Q: The target is AP-4-A phosphorylase from Campylobacterales: MQTMHQTLYKSLNMEHLYAPWRYTYVKDEKIDTCVFCHILRNKNDEKYEVLFSDELCFVVMNKYPYSPGHIMVVPNFHTANIEDLEDEVWQRVSKRVKQGVKLLKTIMPCEGVNIGMNLGKAAGAGIEEHVHYHLLPRWIGDTNFISTLGGTRVYPADFEEIFKKLKSSSKDFFL

The starting minibinder is: MKSDLTDEQFKKLIKHLENQLKFYQYYEGKAKEDNHPMAEEYKAQIKQTKASLKMAIELRRANQ

Structure prediction before any mutation:
Amino acid sequence: MQTMHQTLYKSLNMEHLYAPWRYTYVKDEKIDTCVFCHILRNKNDEKYEVLFSDELCFVVMNKYPYSPGHIMVVPNFHTANIEDLEDEVWQRVSKRVKQGVKLLKTIMPCEGVNIGMNLGKAAGAGIEEHVHYHLLPRWIGDTNFISTLGGTRVYPADFEEIFKKLKSSSKDFFL
Amino acid sequence: MKSDLTDEQFKKLIKHLENQLKFYQYYEGKAKEDNHPMAEEYKAQIKQTKASLKMAIELRRANQ
């Protein structure tokens, strides 16, 4: 049941409810397909913060990061199921994940990286229709204050510049 | 309540928590502007981080 769509809920389909404001309008146009496919078609527009792209996949900043430097590795091929990916695509995505970890550990720098996928809504996927890896930078003590008392690293302050730092270094890591 | 932490260690802890708070506040603002569900997650993190920051400041004062 949609709170902002109470009386005329039937005028909106479920696709519209999932996209922000029921029909995602990126400021200038409606996204009428997958967000990742839209980003791929517009990969040279800096507002999407694509770090790297090749013929099989791309690397992009998460727009709503869980920690500074949260990036994603996304196959160009649109599928909800990793088992649909050709082996070459899966292998390339895996290679870019490994390179992304090195980028993050070197440039942030961070002390650790969580990597993984959320496959399907039941697993917590925000965008279930197009599989993607998350790479989430971590610092010792970033999860609770007691660990921080024992740690030595301070959470980064320059998060607004992270895209620029990662972008400027990306060609040295995604070889 | 007395701790073994030095004043410099408290300063580092407080700076760490301040940076975390700024991060969550910045992205809560962006998520709210976009009507994105992550706004609620950032809000929860802000509340938790503010509580930790208050506690760290109080512990530093008690240790002086």

A: All structures and outcomes here are computed predictions, not measurements, and real binding may differ.

Q: What do Y24E and Y27K do to the binder?

A: They are predicted to destabilize the complex severely. In the parent sequence, Y27 rests on target P65, while Y24 grazes target Y66 and Y155. The mutant has no reliable placement, perhaps because charged side chains suit these rings poorly.

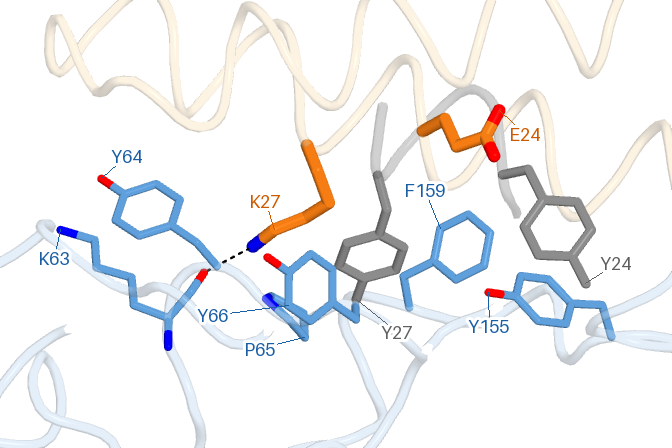
Y24E and Y27K near target P65, Y66 and Y155, with old side chains gray, new ones orange and target residues blue. These views use one predicted model apiece and draw its polar contacts as dashes; the text follows the consensus of the predictions, so the two can differ.

Q: What about K30W, in the first helix?

A: It is expected to hurt. K30 only brushes target Y64, and tryptophan may be too bulky there, though the mutant's pose is too uncertain to tell.

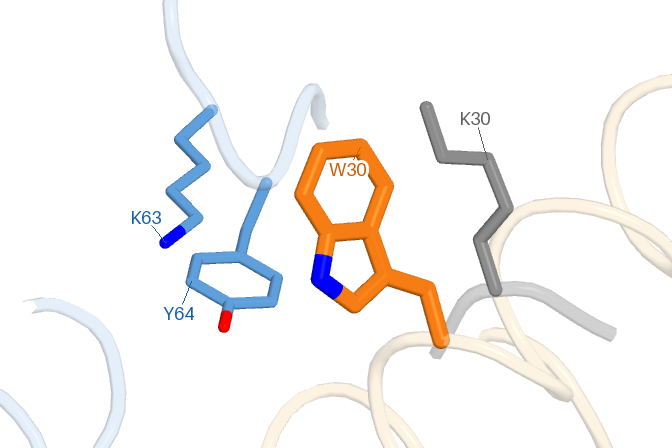
K30W beside target K63 and Y64.

Q: And A31M, S52I and L59A together?

A: They are predicted to destabilize the complex. Beforehand, A31 sits against target Y64, and L59 against target F145, which S52 skims. Crowding or lost packing could be responsible, but no dependable pose emerges.

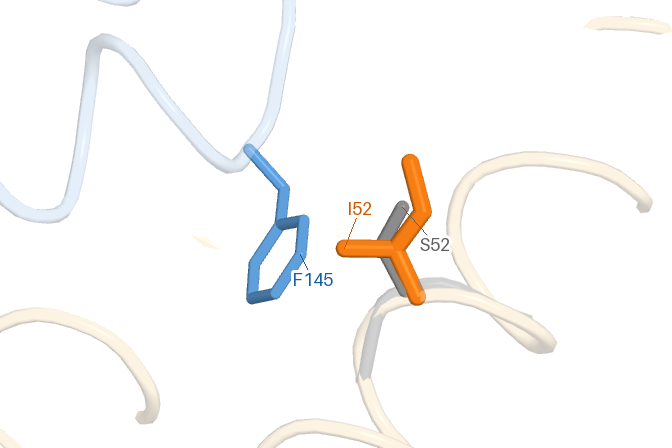
S52I near target F145, overlaid on the parent's pose.

Q: How do H16N, Y24W and Y42F fare?

A: Little change is expected, so the parent sequence stays. N16 keeps the hydrogen bond to target Y155's backbone but loses target T148 and V154. W24 meets target Y66, and binder K12 gains a bond to target G151. F42 still lies against target Y64, without the hydroxyl that bonded to the backbone of target Y64 and P65. Gains and losses may cancel.

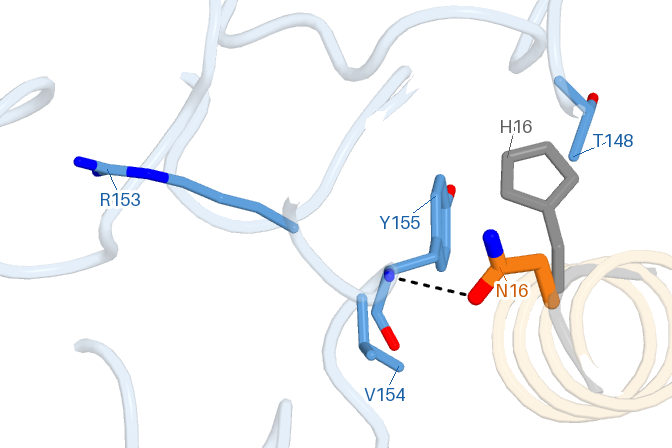
H16N near target T148, V154 and Y155, with the old binder overlaid on the new pose.

Q: What does Y42E do alone?

A: It is expected to hurt badly, leaving no trustworthy pose. Glutamate removes the ring against target Y64 along with the hydroxyl. Since the mutant with phenylalanine holds level, the lost ring or added charge probably matters more than the hydrogen bonds.

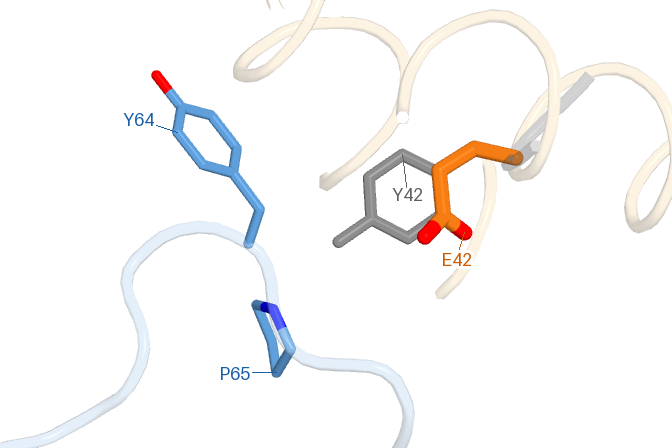
Y42E near target Y64 and P65, overlaid on the parent's pose.

Q: What about M1L and Q45K?

A: This pair is predicted to stabilize the complex and joins the parent sequence. Neither position 1, in a loop, nor 45, in the second helix, holds a lasting target contact before or after. The binder shifts, bringing its K15 onto target V154 and its H36 onto target P20. The benefit may be indirect and cannot be assigned to either edit.

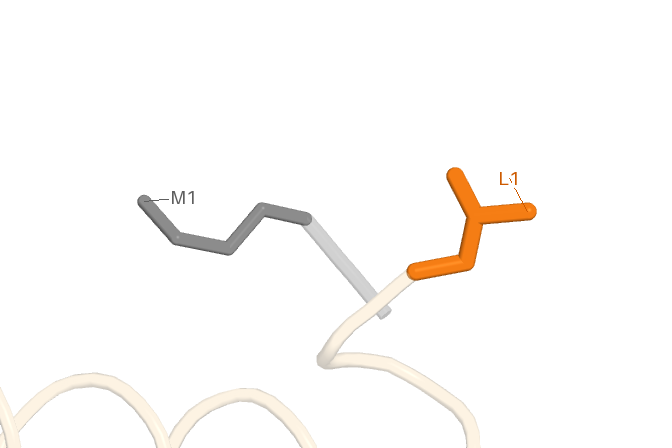
M1L, with the old binder overlaid on the new pose and no target residue near enough to draw.

Q: And L17M, Q20K and N35W?

A: They are predicted to be about neutral and are not kept. M17 covers target F145 as leucine does, and K20 preserves glutamine's bond to target D142's backbone and contact with target Y155. Loop position 35 stays unengaged.

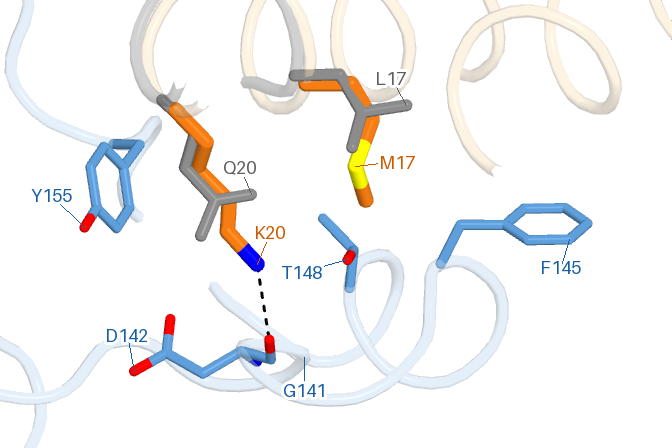
L17M and Q20K near target D142, F145 and Y155.

Q: What happens with F23I, K30V and E33L?

A: They are expected to hurt greatly, and the mutant cannot be placed reliably. F23 nestles among target P65, Y66, S67, P68, Y155 and F159, whereas K30 and E33 hardly reach the target. Losing that ring is the likeliest cause, though it is not isolated.

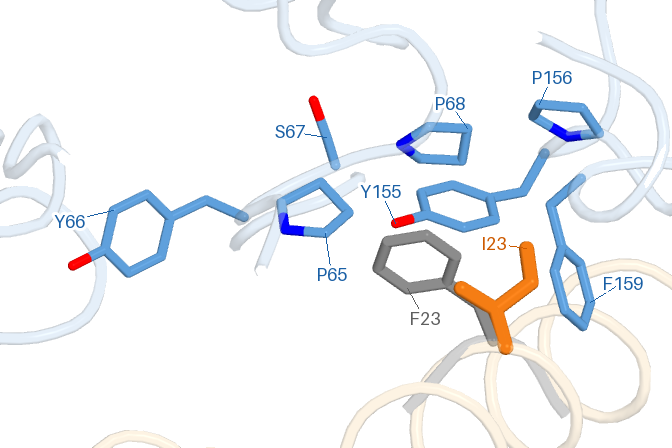
F23I among target P65, P68, Y155 and F159, overlaid on the parent's pose.

Q: How about H16F, L17Y and S52N?

A: These are expected to help, and all enter the parent sequence. F16 gives up histidine's contact with target T148 and backbone bond to target Y155, lying instead against target W139, G141, D142, R153 and Y155. Y17 stays on target F145, which N52 meets more fully than serine. The new packing may outweigh contacts lost with target L149, V154 and P156, but no single edit can be credited.

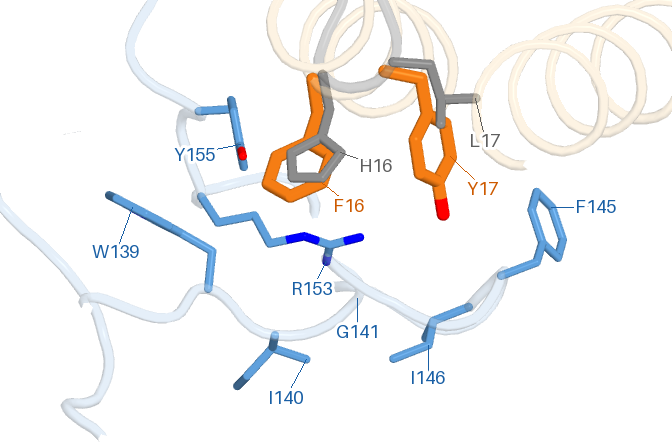
H16F and L17Y near target W139, G141, F145 and Y155.

Q: What do Q20L and N52Q do?

A: Together they are predicted to destabilize the complex. L20 remains against target D142 and Y155 but cannot make glutamine's backbone hydrogen bond. The longer Q52 still touches target F145. These contacts do not settle which edit is responsible.

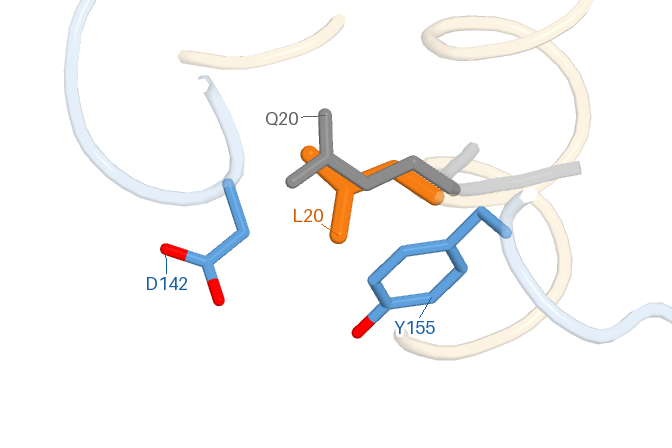
Q20L beside target D142 and Y155.

Q: And K12I, Y42A and A56T?

A: This mutant is expected to hurt severely and has no credible pose. Alanine strips away Y42's ring and its bonds to target Y64 and P65, echoing Y42E. Threonine might also crowd target F145, where A56 fits, while K12 has no stable contact to lose.

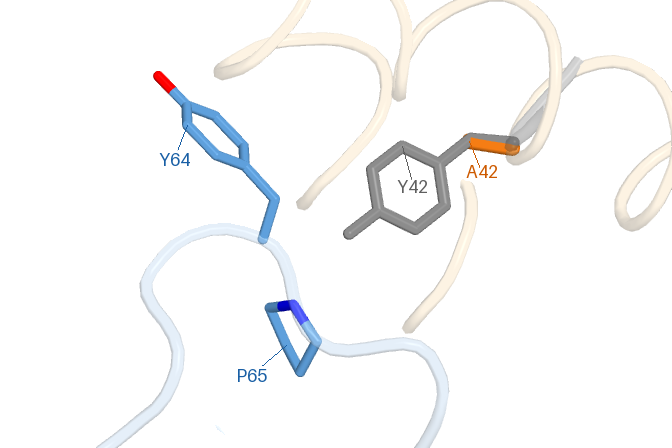
Y42A near target Y64 and P65, overlaid on the parent's pose.

Q: What about F16I by itself?

A: It is predicted to destabilize the complex sharply. I16 reaches only target T148, abandoning the patch around target W139 and Y155, and binder N52 loses target F145. A flat ring seems to span that patch as a short, branched side chain cannot.

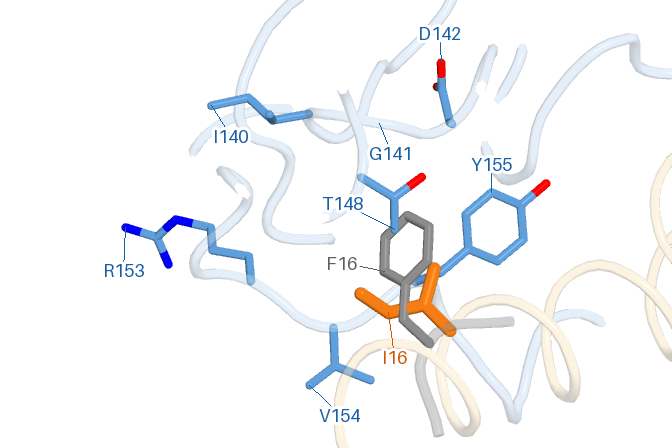
F16I near target G141, D142, T148 and Y155.

Q: How do Y17V, D34L and Y42I fare?

A: They are expected to hurt greatly, with no dependable pose. They remove the rings against target F145 and Y64, plus D34's hydrogen bond to the latter. The causes are entangled, but the result fits a preference for an aromatic at binder position 42.

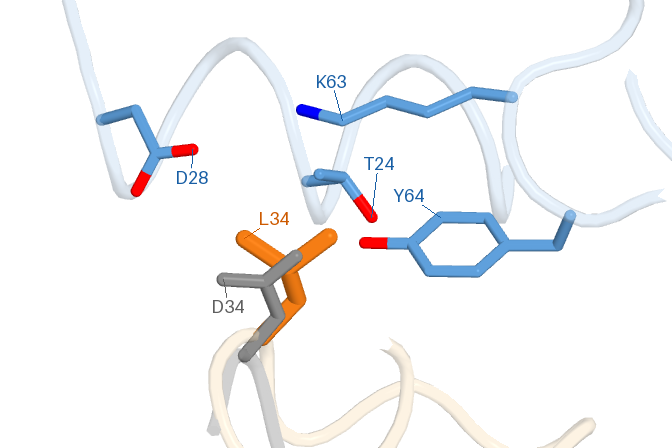
D34L near target K63 and Y64, overlaid on the parent's pose.

Q: And Y17V with Y27M?

A: The pair is predicted to destabilize the complex strongly. The binder moves, yet V17 retains target F145, and M27 retains target P65 while adding target Y64. The contacts alone do not explain the drop.

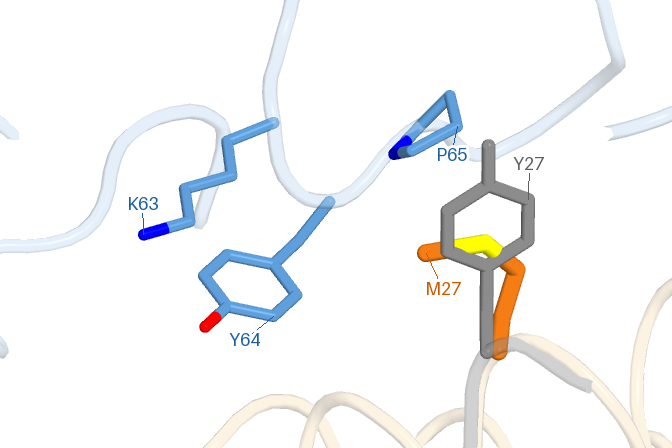
Y27M near target Y64 and P65, with the old binder overlaid on the new pose.

Q: What does Q20L do alone?

A: It is expected to help and is carried into the parent sequence. In a shifted pose, L20 trades the bond to target D142 and contact with target Y155 for packing against target P68 and F159, still touching D142. That nonpolar surface plausibly suits leucine. Binder F16 also gains target F159 while losing target G141 and R153. The earlier mutant with Q20L differs only by N52Q, which points to that edit as its liability.

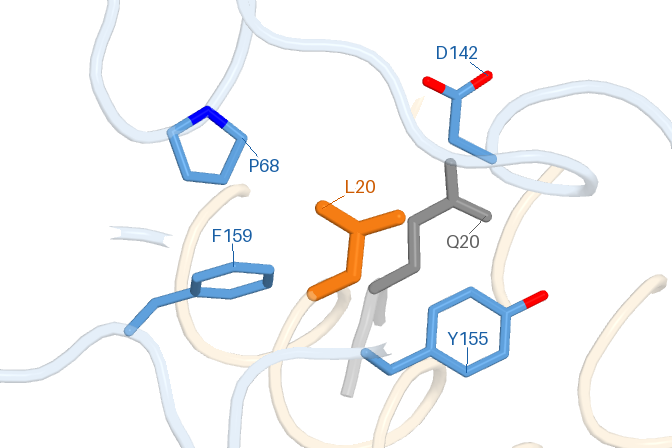
Q20L among target P68, D142, Y155 and F159.

Q: What about Q9E and N19G?

A: They are predicted to destabilize the complex. Position 9 grazes target T152 either way. G19 loses asparagine's backbone bond to target A157 and most of its packing on target D158 and F159, and binder F23 loses F159 too. Glycine may also loosen the helix, making N19G the likelier cause.

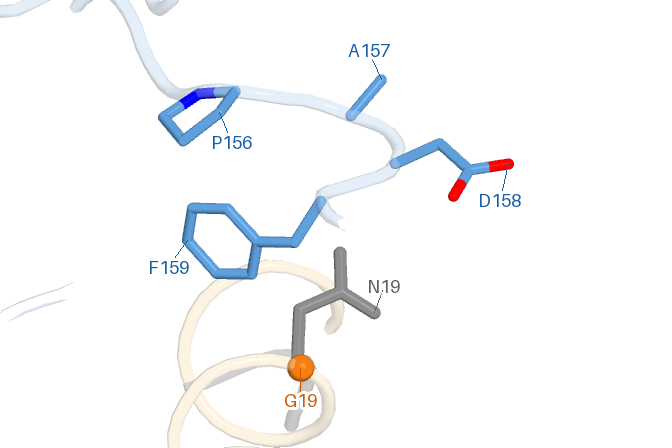
N19G near target A157, D158 and F159.

Q: And L5F, K15G and K45G?

A: These are expected to hurt badly. Loop residue F5 reaches target L149 as the pose changes, but binder F16 leaves target W139 and F159. G15 loses a glancing contact with target A157, and G45 loses the backbone bond and packing that K45 now makes with target Y66. A glycine in each helix may also weaken the fold.

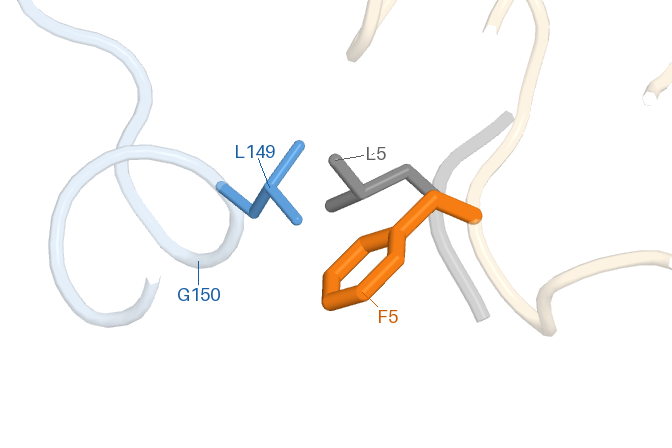
L5F near target L149 and G150, with the old binder overlaid on the new pose.

Q: What happens with Q9Y and Y24F?

A: They are predicted to destabilize the complex greatly. Position 9 goes from brushing target T152 to bonding with target T148's backbone, while position 24 stays marginal, near target Y66. The contacts offer no clear reason for so large a loss.

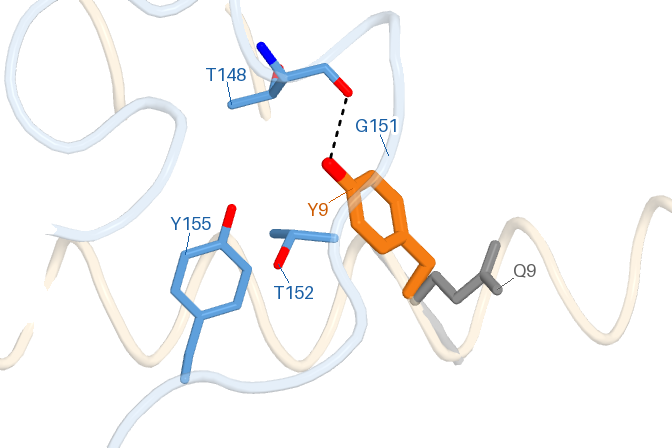
Q9Y near target T148, G151 and T152.

Q: Which design is best overall?

A: The one carrying M1L, H16F, L17Y, Q20L, Q45K and S52N, predicted to form a far more stable complex than the start, with a confidently modelled interface: LKSDLTDEQFKKLIKFYENLLKFYQYYEGKAKEDNHPMAEEYKAKIKQTKANLKMAIELRRANQ

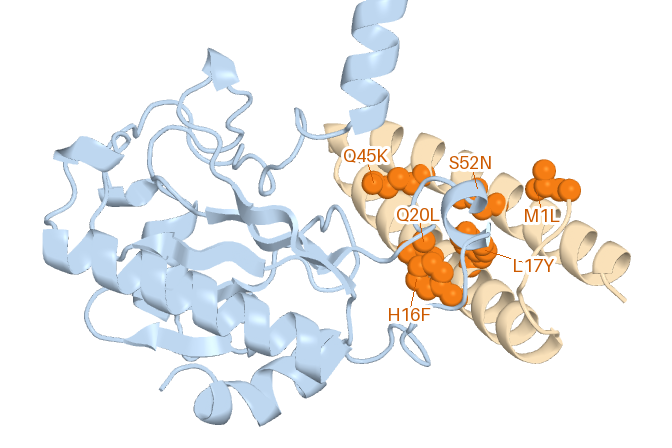
The whole final complex, with the target pale blue, the binder pale orange and side chains that differ from the start as orange spheres.

Q: What does this target want from a binder?

A: The predictions favor an aromatic and nonpolar face on the first helix: F16 against target W139 and Y155, L20 and F23 against target P68 and F159, and Y27 on target P65. Around target Y64, they favor a ring at binder position 42, supported by A31, D34, H36 and M38. Target F145 is enclosed by binder L13, Y17, N52, M55, A56 and L59.

Polar side chains reach the target's backbone: binder N19 bonds to A157, K45 to Y66, and N52 to T143 and F145, where asparagine appears preferable to glutamine. The predictions argue most directly against isoleucine at binder position 16 and glutamate at 42, and against tryptophan at 30. Combined edits also suggest keeping the rings at 17, 23 and 27 and avoiding glycine in the helices.